The binder covered a largely helical surface on a DUF7083 domain-containing protein from Rhabditida, in which leucine, methionine, valine and phenylalanine side chains lay among polar and charged ones. The binder was a 71-residue miniprotein that set two helices against this surface. All structures and binding effects described here were computed, not measured.

The target sequence, possibly a single domain of the protein, was: MQHQKTLDAVMERMERLFSAMGATPAAAPASTAEFVTNSLSTRLPEFTYNPDNGCTFDVWYNRCEDIIANDGSTLDDAAKARLIVSKLDATTYARFTNHILPKKTFDVSLDETVKTLKELFGHNTSVFARS

The starting binder was: SEQERQLRELRKLRHAIKLAVEGFKNFLRPYMKAQGFSKGQQRKYLGEAQQIYKDFAAPVNAEIEAVKALP

Here is the predicted structure of the unmutated complex.
Amino acid sequence: MQHQKTLDAVMERMERLFSAMGATPAAAPASTAEFVTNSLSTRLPEFTYNPDNGCTFDVWYNRCEDIIANDGSTLDDAAKARLIVSKLDATTYARFTNHILPKKTFDVSLDETVKTLKELFGHNTSVFARS
Amino acid sequence: SEQERQLRELRKLRHAIKLAVEGFKNFLRPYMKAQGFSKGQQRKYLGEAQQIYKDFAAPVNAEIEAVKALP
Repeated sequence: MQHQKTLDAVMERMERLFSAMGATPAAAPASTAEFVTNSLSTRLPEFTYNPDNGCTFDVWYNRCEDIIANDGSTLDDAAKARLIVSKLDATTYARFTNHILPKKTFDVSLDETVKTLKELFGHNTSVFARS
Repeated sequence: SEQERQLRELRKLRHAIKLAVEGFKNFLRPYMKAQGFSKGQQRKYLGEAQQIYKDFAAPVNAEIEAVKALP
């Protein structure tokens, strides 16, 4: 509420600067939330699934959850979900997106995104799952 | 306490402004290179972006200090 009014004013100032550079408004990202997301993306490590070395999604999420919750406190759940999905490496992204078909990533809630990634990229529960 | 709550909210706002400006600068750098801006122009516009942070953070910093001074 009050904070959103200030963030909107920041966005308007950024738009004026971008226009002064000779750019069209259509070329700019649409909101401060996109800029905040871009900042957080550079602060978070990429997730690579390697259960034999303990690199599972729950470990990655434990490292990143406080950053996403605190530094991303002005982001809505959809933006947080997009941020998390953006940190998946190509292989884990492909497996996640194939798993949720016919849904798209934007159709899956934050809670379901985290739950699904924990299920897909967890500690192995059988020897055959590790192959 | 109400003072602690107010400080948390103000610090969240300042941090959100900081992250938004940082993200804007990260967007601007490749944009300016692609447009062929000189190094001087790039420094100028990145400096103007940083001034947005300073301008919007200043009243938040002042309010933080005012809240800290309350009994």

Binder helix 1 ran from the target's H3 and L7, past V36, S39 and L40, to F18 and M21. Helix 2 lay along the target's V10, R13 and L17. Each design was made from the best one so far, called the parent, and compared with it.

The double mutation K12Q+F56D was predicted to boost binding. On helix 1, K12 had only grazed the target's S73, whereas the glutamine rested against it. On helix 2, F56 had touched the target's A9, V10 and R13. The aspartate kept V10 and R13 and took over the salt bridge to R13 from the binder's D55. A small polar residue may have suited this spot beside an arginine better than an aromatic ring, but the comparison could not separate the two mutations. This design became the parent.

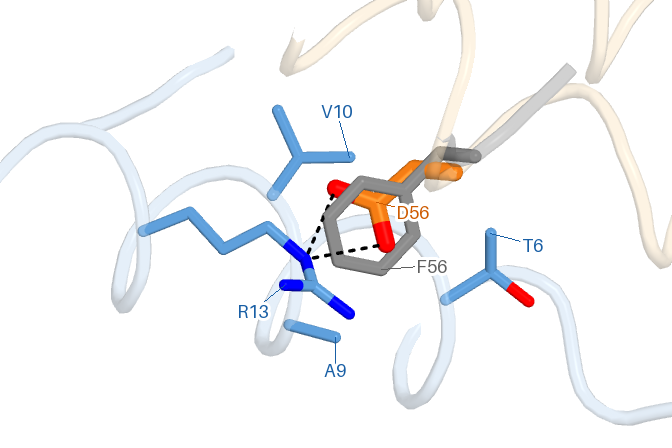
F56D with target residues T6, A9, V10 and R13; in close-ups the old side chain is gray, the new one orange and the target's residues blue. Throughout, dashed lines are the polar contacts of just the one model drawn; the text goes by what most predictions agree on, which may be fewer bonds.

L19I+Y45K was expected to be a much weaker binder, and the parent was kept. L19, on helix 1, had fitted among the target's V36, S39, L40 and D71, with a backbone hydrogen bond to S39. Isoleucine, which branches closer to the backbone, reached only V36. On helix 2, Y45 had covered the target's L17 and M21, and lysine retained just M21. The salt bridge from binder E22 to target R43 also disappeared. Both positions lost nonpolar packing, so either could have been responsible.

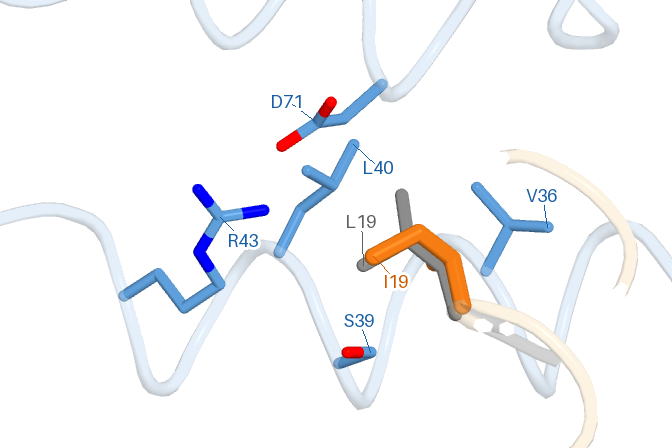
L19I with target residues V36, S39, L40, R43 and D71.

E22N+N26G, both in helix 1, ranked worse and was discarded. E22 had made a hydrogen bond to the target's S39 and a salt bridge to R43, while the shorter, neutral asparagine merely brushed S39. Glycine gave up the faint contact of N26 with the target's T42. The lost polar bonds were a plausible cause, although glycine also tends to destabilize a helix.

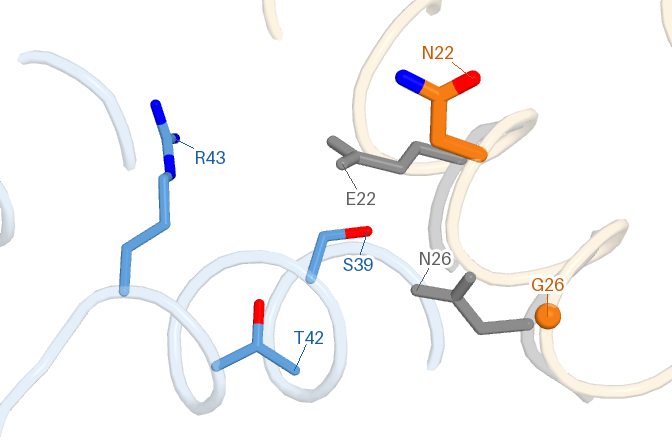
E22N+N26G with target residues S39, T42 and R43.

E63Q left predicted binding about the same, so the parent stood. E63, late in helix 2, had leaned on the target's M1, and the glutamine found no lasting partner. That contact with the very end of the target chain apparently counted for little.

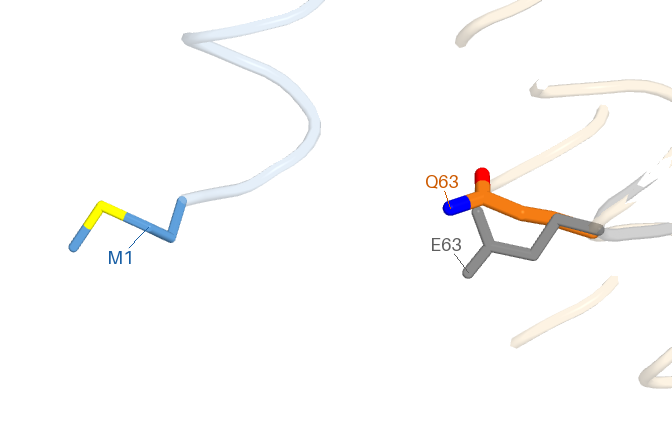
E63Q with target residue M1.

I17N was predicted to diminish binding sharply and was not kept. I17, on helix 1, had packed against the target's V10, but asparagine only skimmed T6, L7 and V10. Other binder residues loosened too: L13 lost the target's L7, V21 lost M14 and F27 lost F35. A renewed salt bridge from binder D55 to target R13 did not compensate. A polar amide was probably a poor substitute for a hydrocarbon that helped seat the helix on a nonpolar surface.

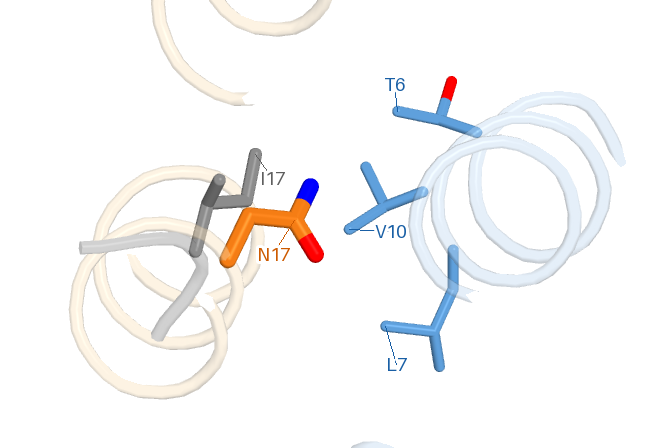
I17N with target residues T6, L7 and V10.

Q6M was predicted to be harmless but brought no gain, and the parent was retained. Neither glutamine nor methionine at this early position in helix 1 made sustained contact with the target, so the added hydrophobicity had nothing to act on.

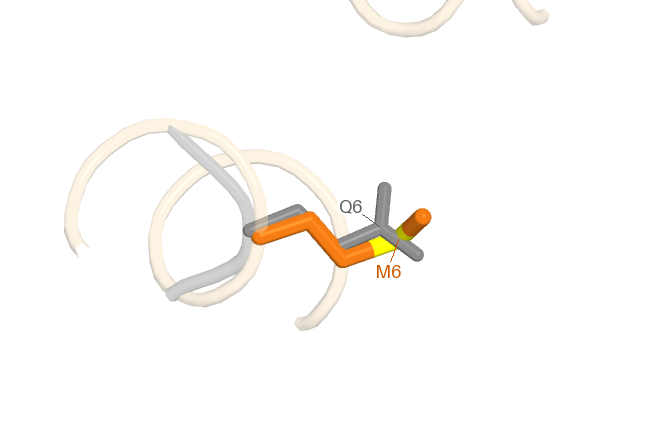
Q6M, with no target residue close enough to be drawn.

The reversion Q12K ranked about level with the parent, which kept its glutamine. Both side chains lay against the target's S73 in this comparison. Because the design differed from the starting binder only by F56D, it pointed to that mutation as the main source of the earlier predicted gain.

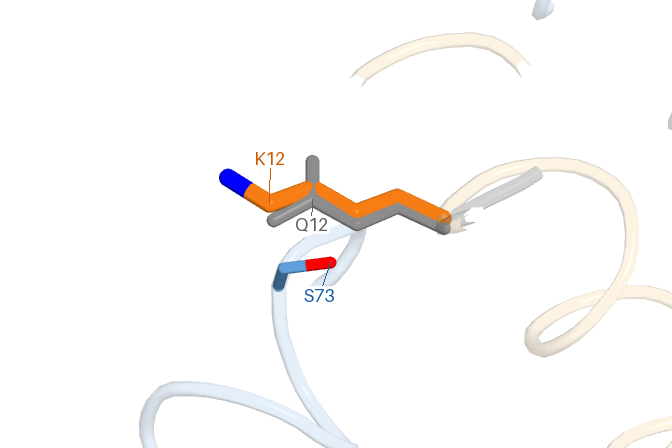
Q12K with target residue S73.

With E63F, predicted binding hardly moved, and the mutation was set aside. The phenylalanine on helix 2 did not preserve the glutamate's contact with the target's M1 or find another. Like glutamine before it, it suggested that this position lay at the margin of the interface.

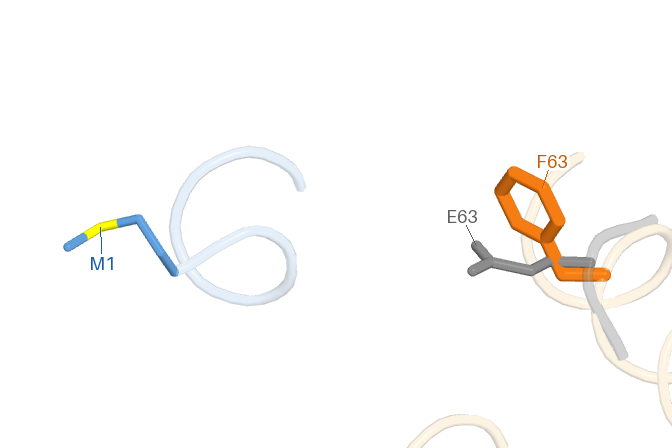
E63F with target residue M1.

L19Y+V60A was a poorer predicted binder and did not replace the parent. Tyrosine kept the leucine's packing partners on the target, added R43, and formed hydrogen bonds to R43 and D71. However, the backbone hydrogen bond to S39 was lost, as was the packing of binder H15 on target D71. On helix 2, alanine removed the slight touch of V60 on the target's T6. The ring may have been too bulky for the site despite its new bonds, though V60A could also have contributed.

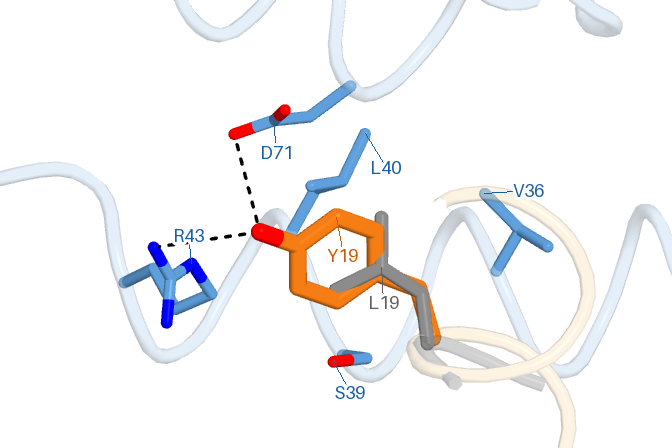
L19Y with target residues V36, S39, L40, R43 and D71.

A49L+P59E, both in helix 2, ranked far worse and was dropped. A49 had scarcely reached the target's L17, and leucine pressed on both M14 and L17. Around it the packing was rearranged. Binder V21 and I52 lost the target's M14, I52 moved onto L17, and F24 exchanged L17 for F18. The larger side chain may have crowded an already filled space. Neither proline nor glutamate at position 59 engaged the target, but an effect on the helix itself could not be excluded.

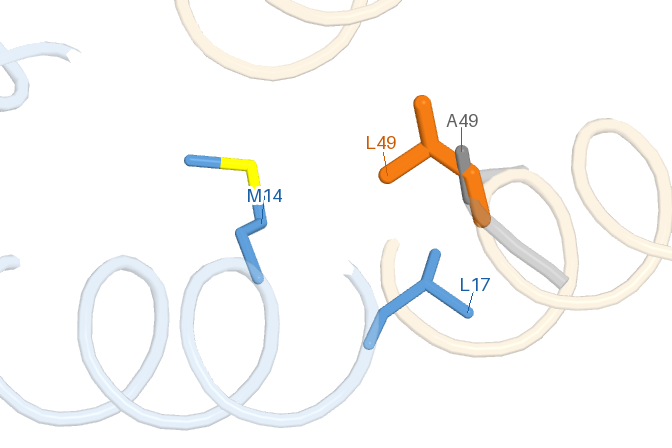
A49L with target residues M14 and L17.

I52Q was predicted to be roughly neutral, and the parent stayed. Like the isoleucine, the glutamine on helix 2 packed against the target's R13 and M14, and it added a hydrogen bond to the backbone of V10. Its methylene groups could preserve the packing, while the new bond perhaps offset the cost of bringing an amide into the interface.

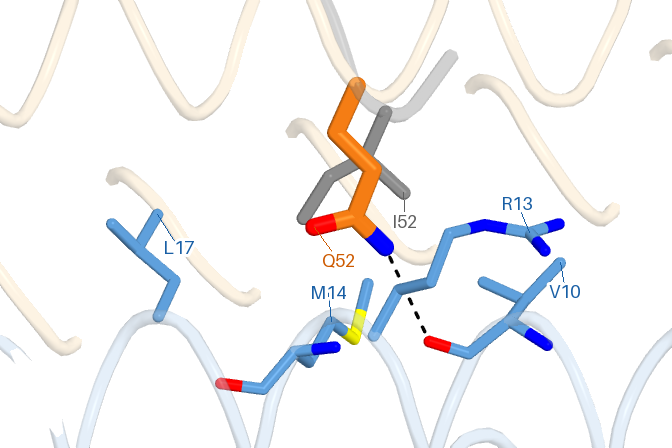
I52Q with target residues V10, R13, M14 and L17.

L19E+F37D was predicted to be harmful and was rejected. Glutamate retained the leucine's packing partners, hydrogen-bonded to the target's S39 and formed a salt bridge with R43. It also sat close to the negative charge of target D71, and binder E22 lost its own bridge to R43. In the binder's loop, aspartate abandoned the contact of F37 with the target's M21, while binder Y45 lost the target's L17. Charge repulsion, lost nonpolar packing or both could have outweighed the new bonds.

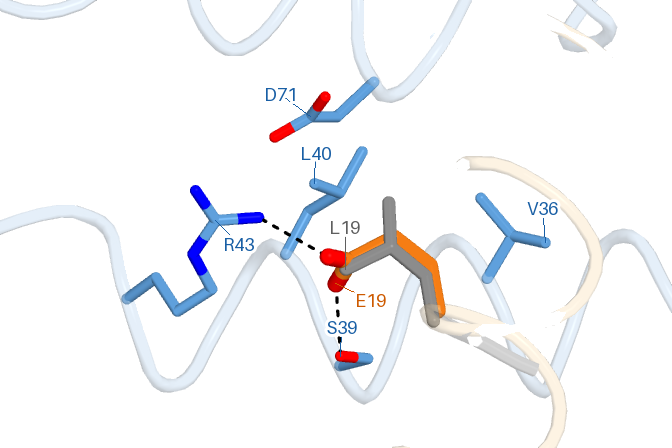
L19E with target residues V36, S39, L40, R43 and D71.

L19K, made alone, was expected to be a far weaker binder, leaving the parent in place. The lysine held none of the leucine's contacts, and the binder shifted on the target. Binder H15 lost its hydrogen bond and packing with target D71, and binder A16 left T74. A positive charge was probably hard to accommodate beside the target's nonpolar V36 and L40 and its positive R43.

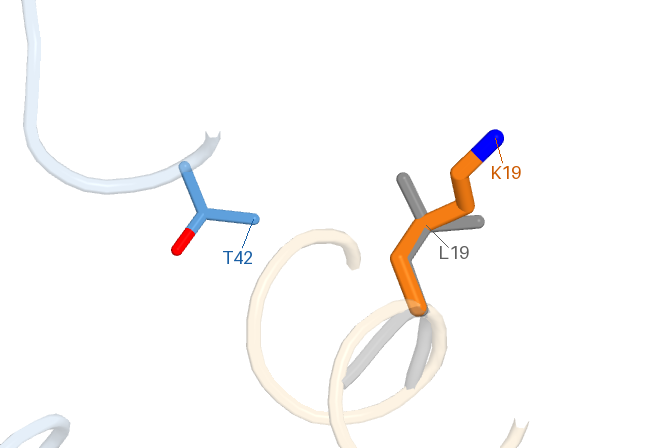
L19K with target residue T42, the old binder superimposed on the new pose.

H15T was predicted to boost binding greatly, and this design became the parent. On helix 1, histidine had both packed against the target's D71 and hydrogen-bonded to it. Threonine kept only the packing, so the contacts did not explain the improvement. The smaller side chain may simply have fitted more easily against this part of the target.

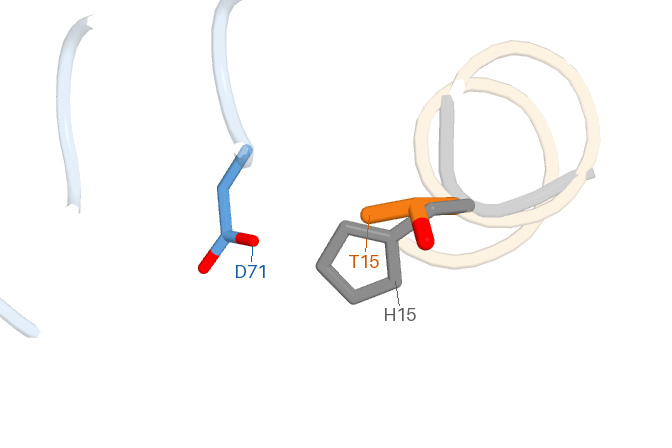
H15T with target residue D71.

L19I+Y31L, both in helix 1, was a much poorer predicted binder than the new parent and was not carried forward. Here L19 had touched the target's V36, S39, L40, R43 and D71, and isoleucine lost S39 and R43. Y31 had spanned the target's F18, M21 and A23, and the smaller leucine missed M21. Binder Q35 gained the target's A23, while F27 lost A27. Isoleucine again covered less of the site than leucine, but a second mutation again prevented assigning it the loss.

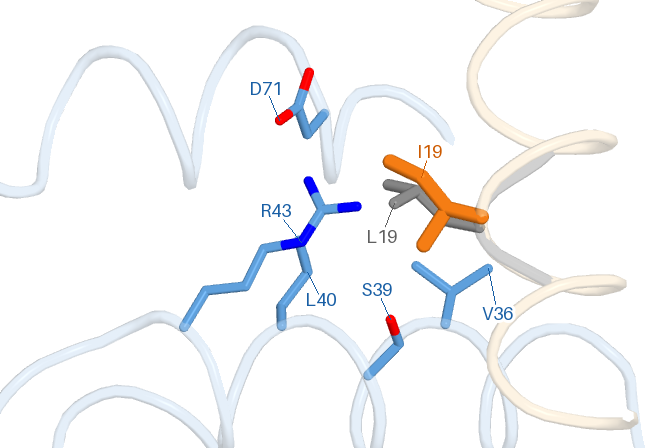
L19I with target residues V36, S39, L40, R43 and D71.

D56S made little difference to predicted binding, and the aspartate was retained. Serine gave up the salt bridge to the target's R13 and only grazed V10, but the neighboring binder residue D55 resumed the bridge. Either aspartate on helix 2 therefore seemed able to serve R13. The earlier gain from F56D may have owed more to removing the phenylalanine than to adding a charge.

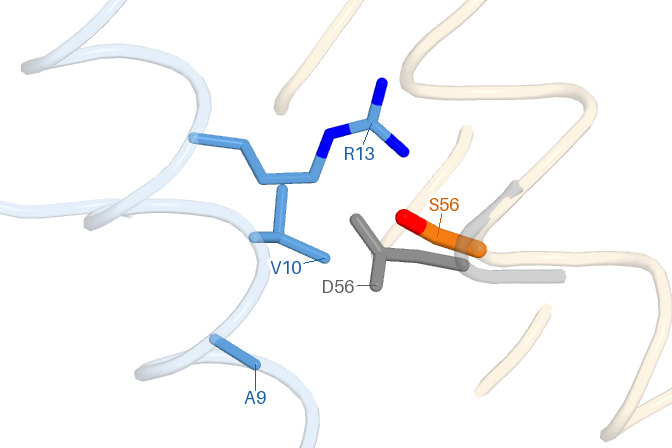
D56S with target residues A9, V10 and R13.

Y45W+E63L, both in helix 2, ranked about the same as the parent and was not adopted. Tryptophan kept the tyrosine's contacts with the target's L17 and M21 and extended to A20. Binder I52 gained the target's L17, while F27 lost A27. At position 63, neither glutamate nor leucine held a contact in this comparison. The site seemed to have room for a larger ring without rewarding it.

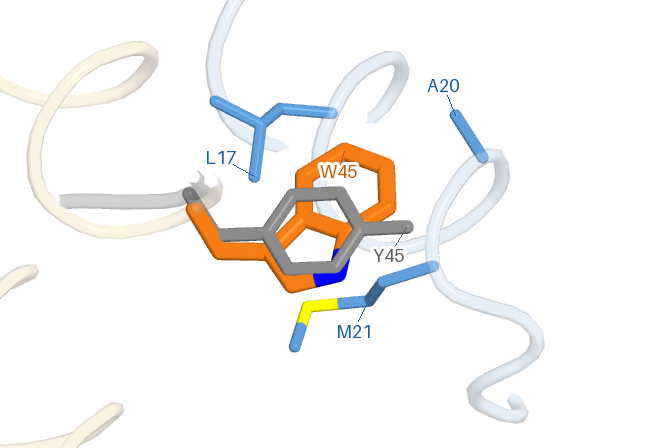
Y45W with target residues L17, A20 and M21.

The best design overall was K12Q+H15T+F56D, which ranked far better than the starting binder and had a confidently predicted interface.

Its sequence was: SEQERQLRELRQLRTAIKLAVEGFKNFLRPYMKAQGFSKGQQRKYLGEAQQIYKDDAAPVNAEIEAVKALP

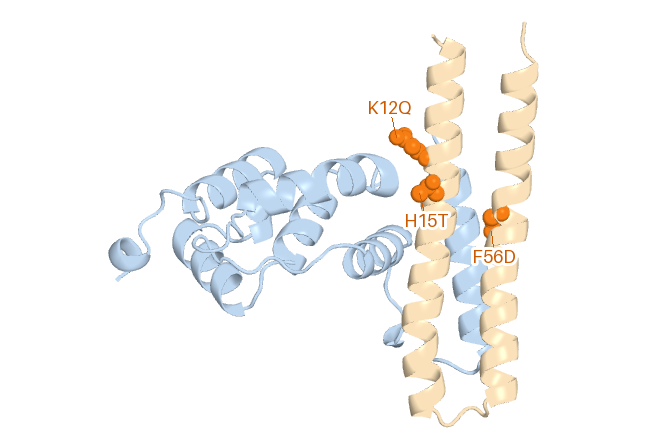
The final complex, with the target pale blue, the binder pale orange and the side chains that differ from the start as orange spheres.

For this target, the predictions favored a nonpolar face on binder helix 1. It needed a hydrophobic residue such as isoleucine at position 17, against the target's V10, and did best with leucine at 19, among the target's V36, S39, L40, R43 and D71. Every design that replaced L19 ranked worse, although only lysine was tested alone. Binder F24, F27, L28, Y31, M32 and F37 together covered the target's M14, L17, F18, M21 and F35, but none was mutated singly. An aromatic residue at binder position 45, tyrosine or tryptophan, suited the target's L17 and M21.

At the polar edges, the predictions favored threonine over histidine at binder position 15, beside the target's D71. They also favored a small polar residue at 56, with an aspartate there or at 55 to pair with the target's R13, and probably glutamate at 22 for the target's S39 and R43. Binder positions 6, 12, 52 and 63 tolerated the substitutions tried. The changes to avoid were asparagine at 17 and lysine at 19 and, on the weaker evidence of double mutations, other replacements at 19, added bulk at 49, and the loss of aromatic rings at 31, 37 or 45.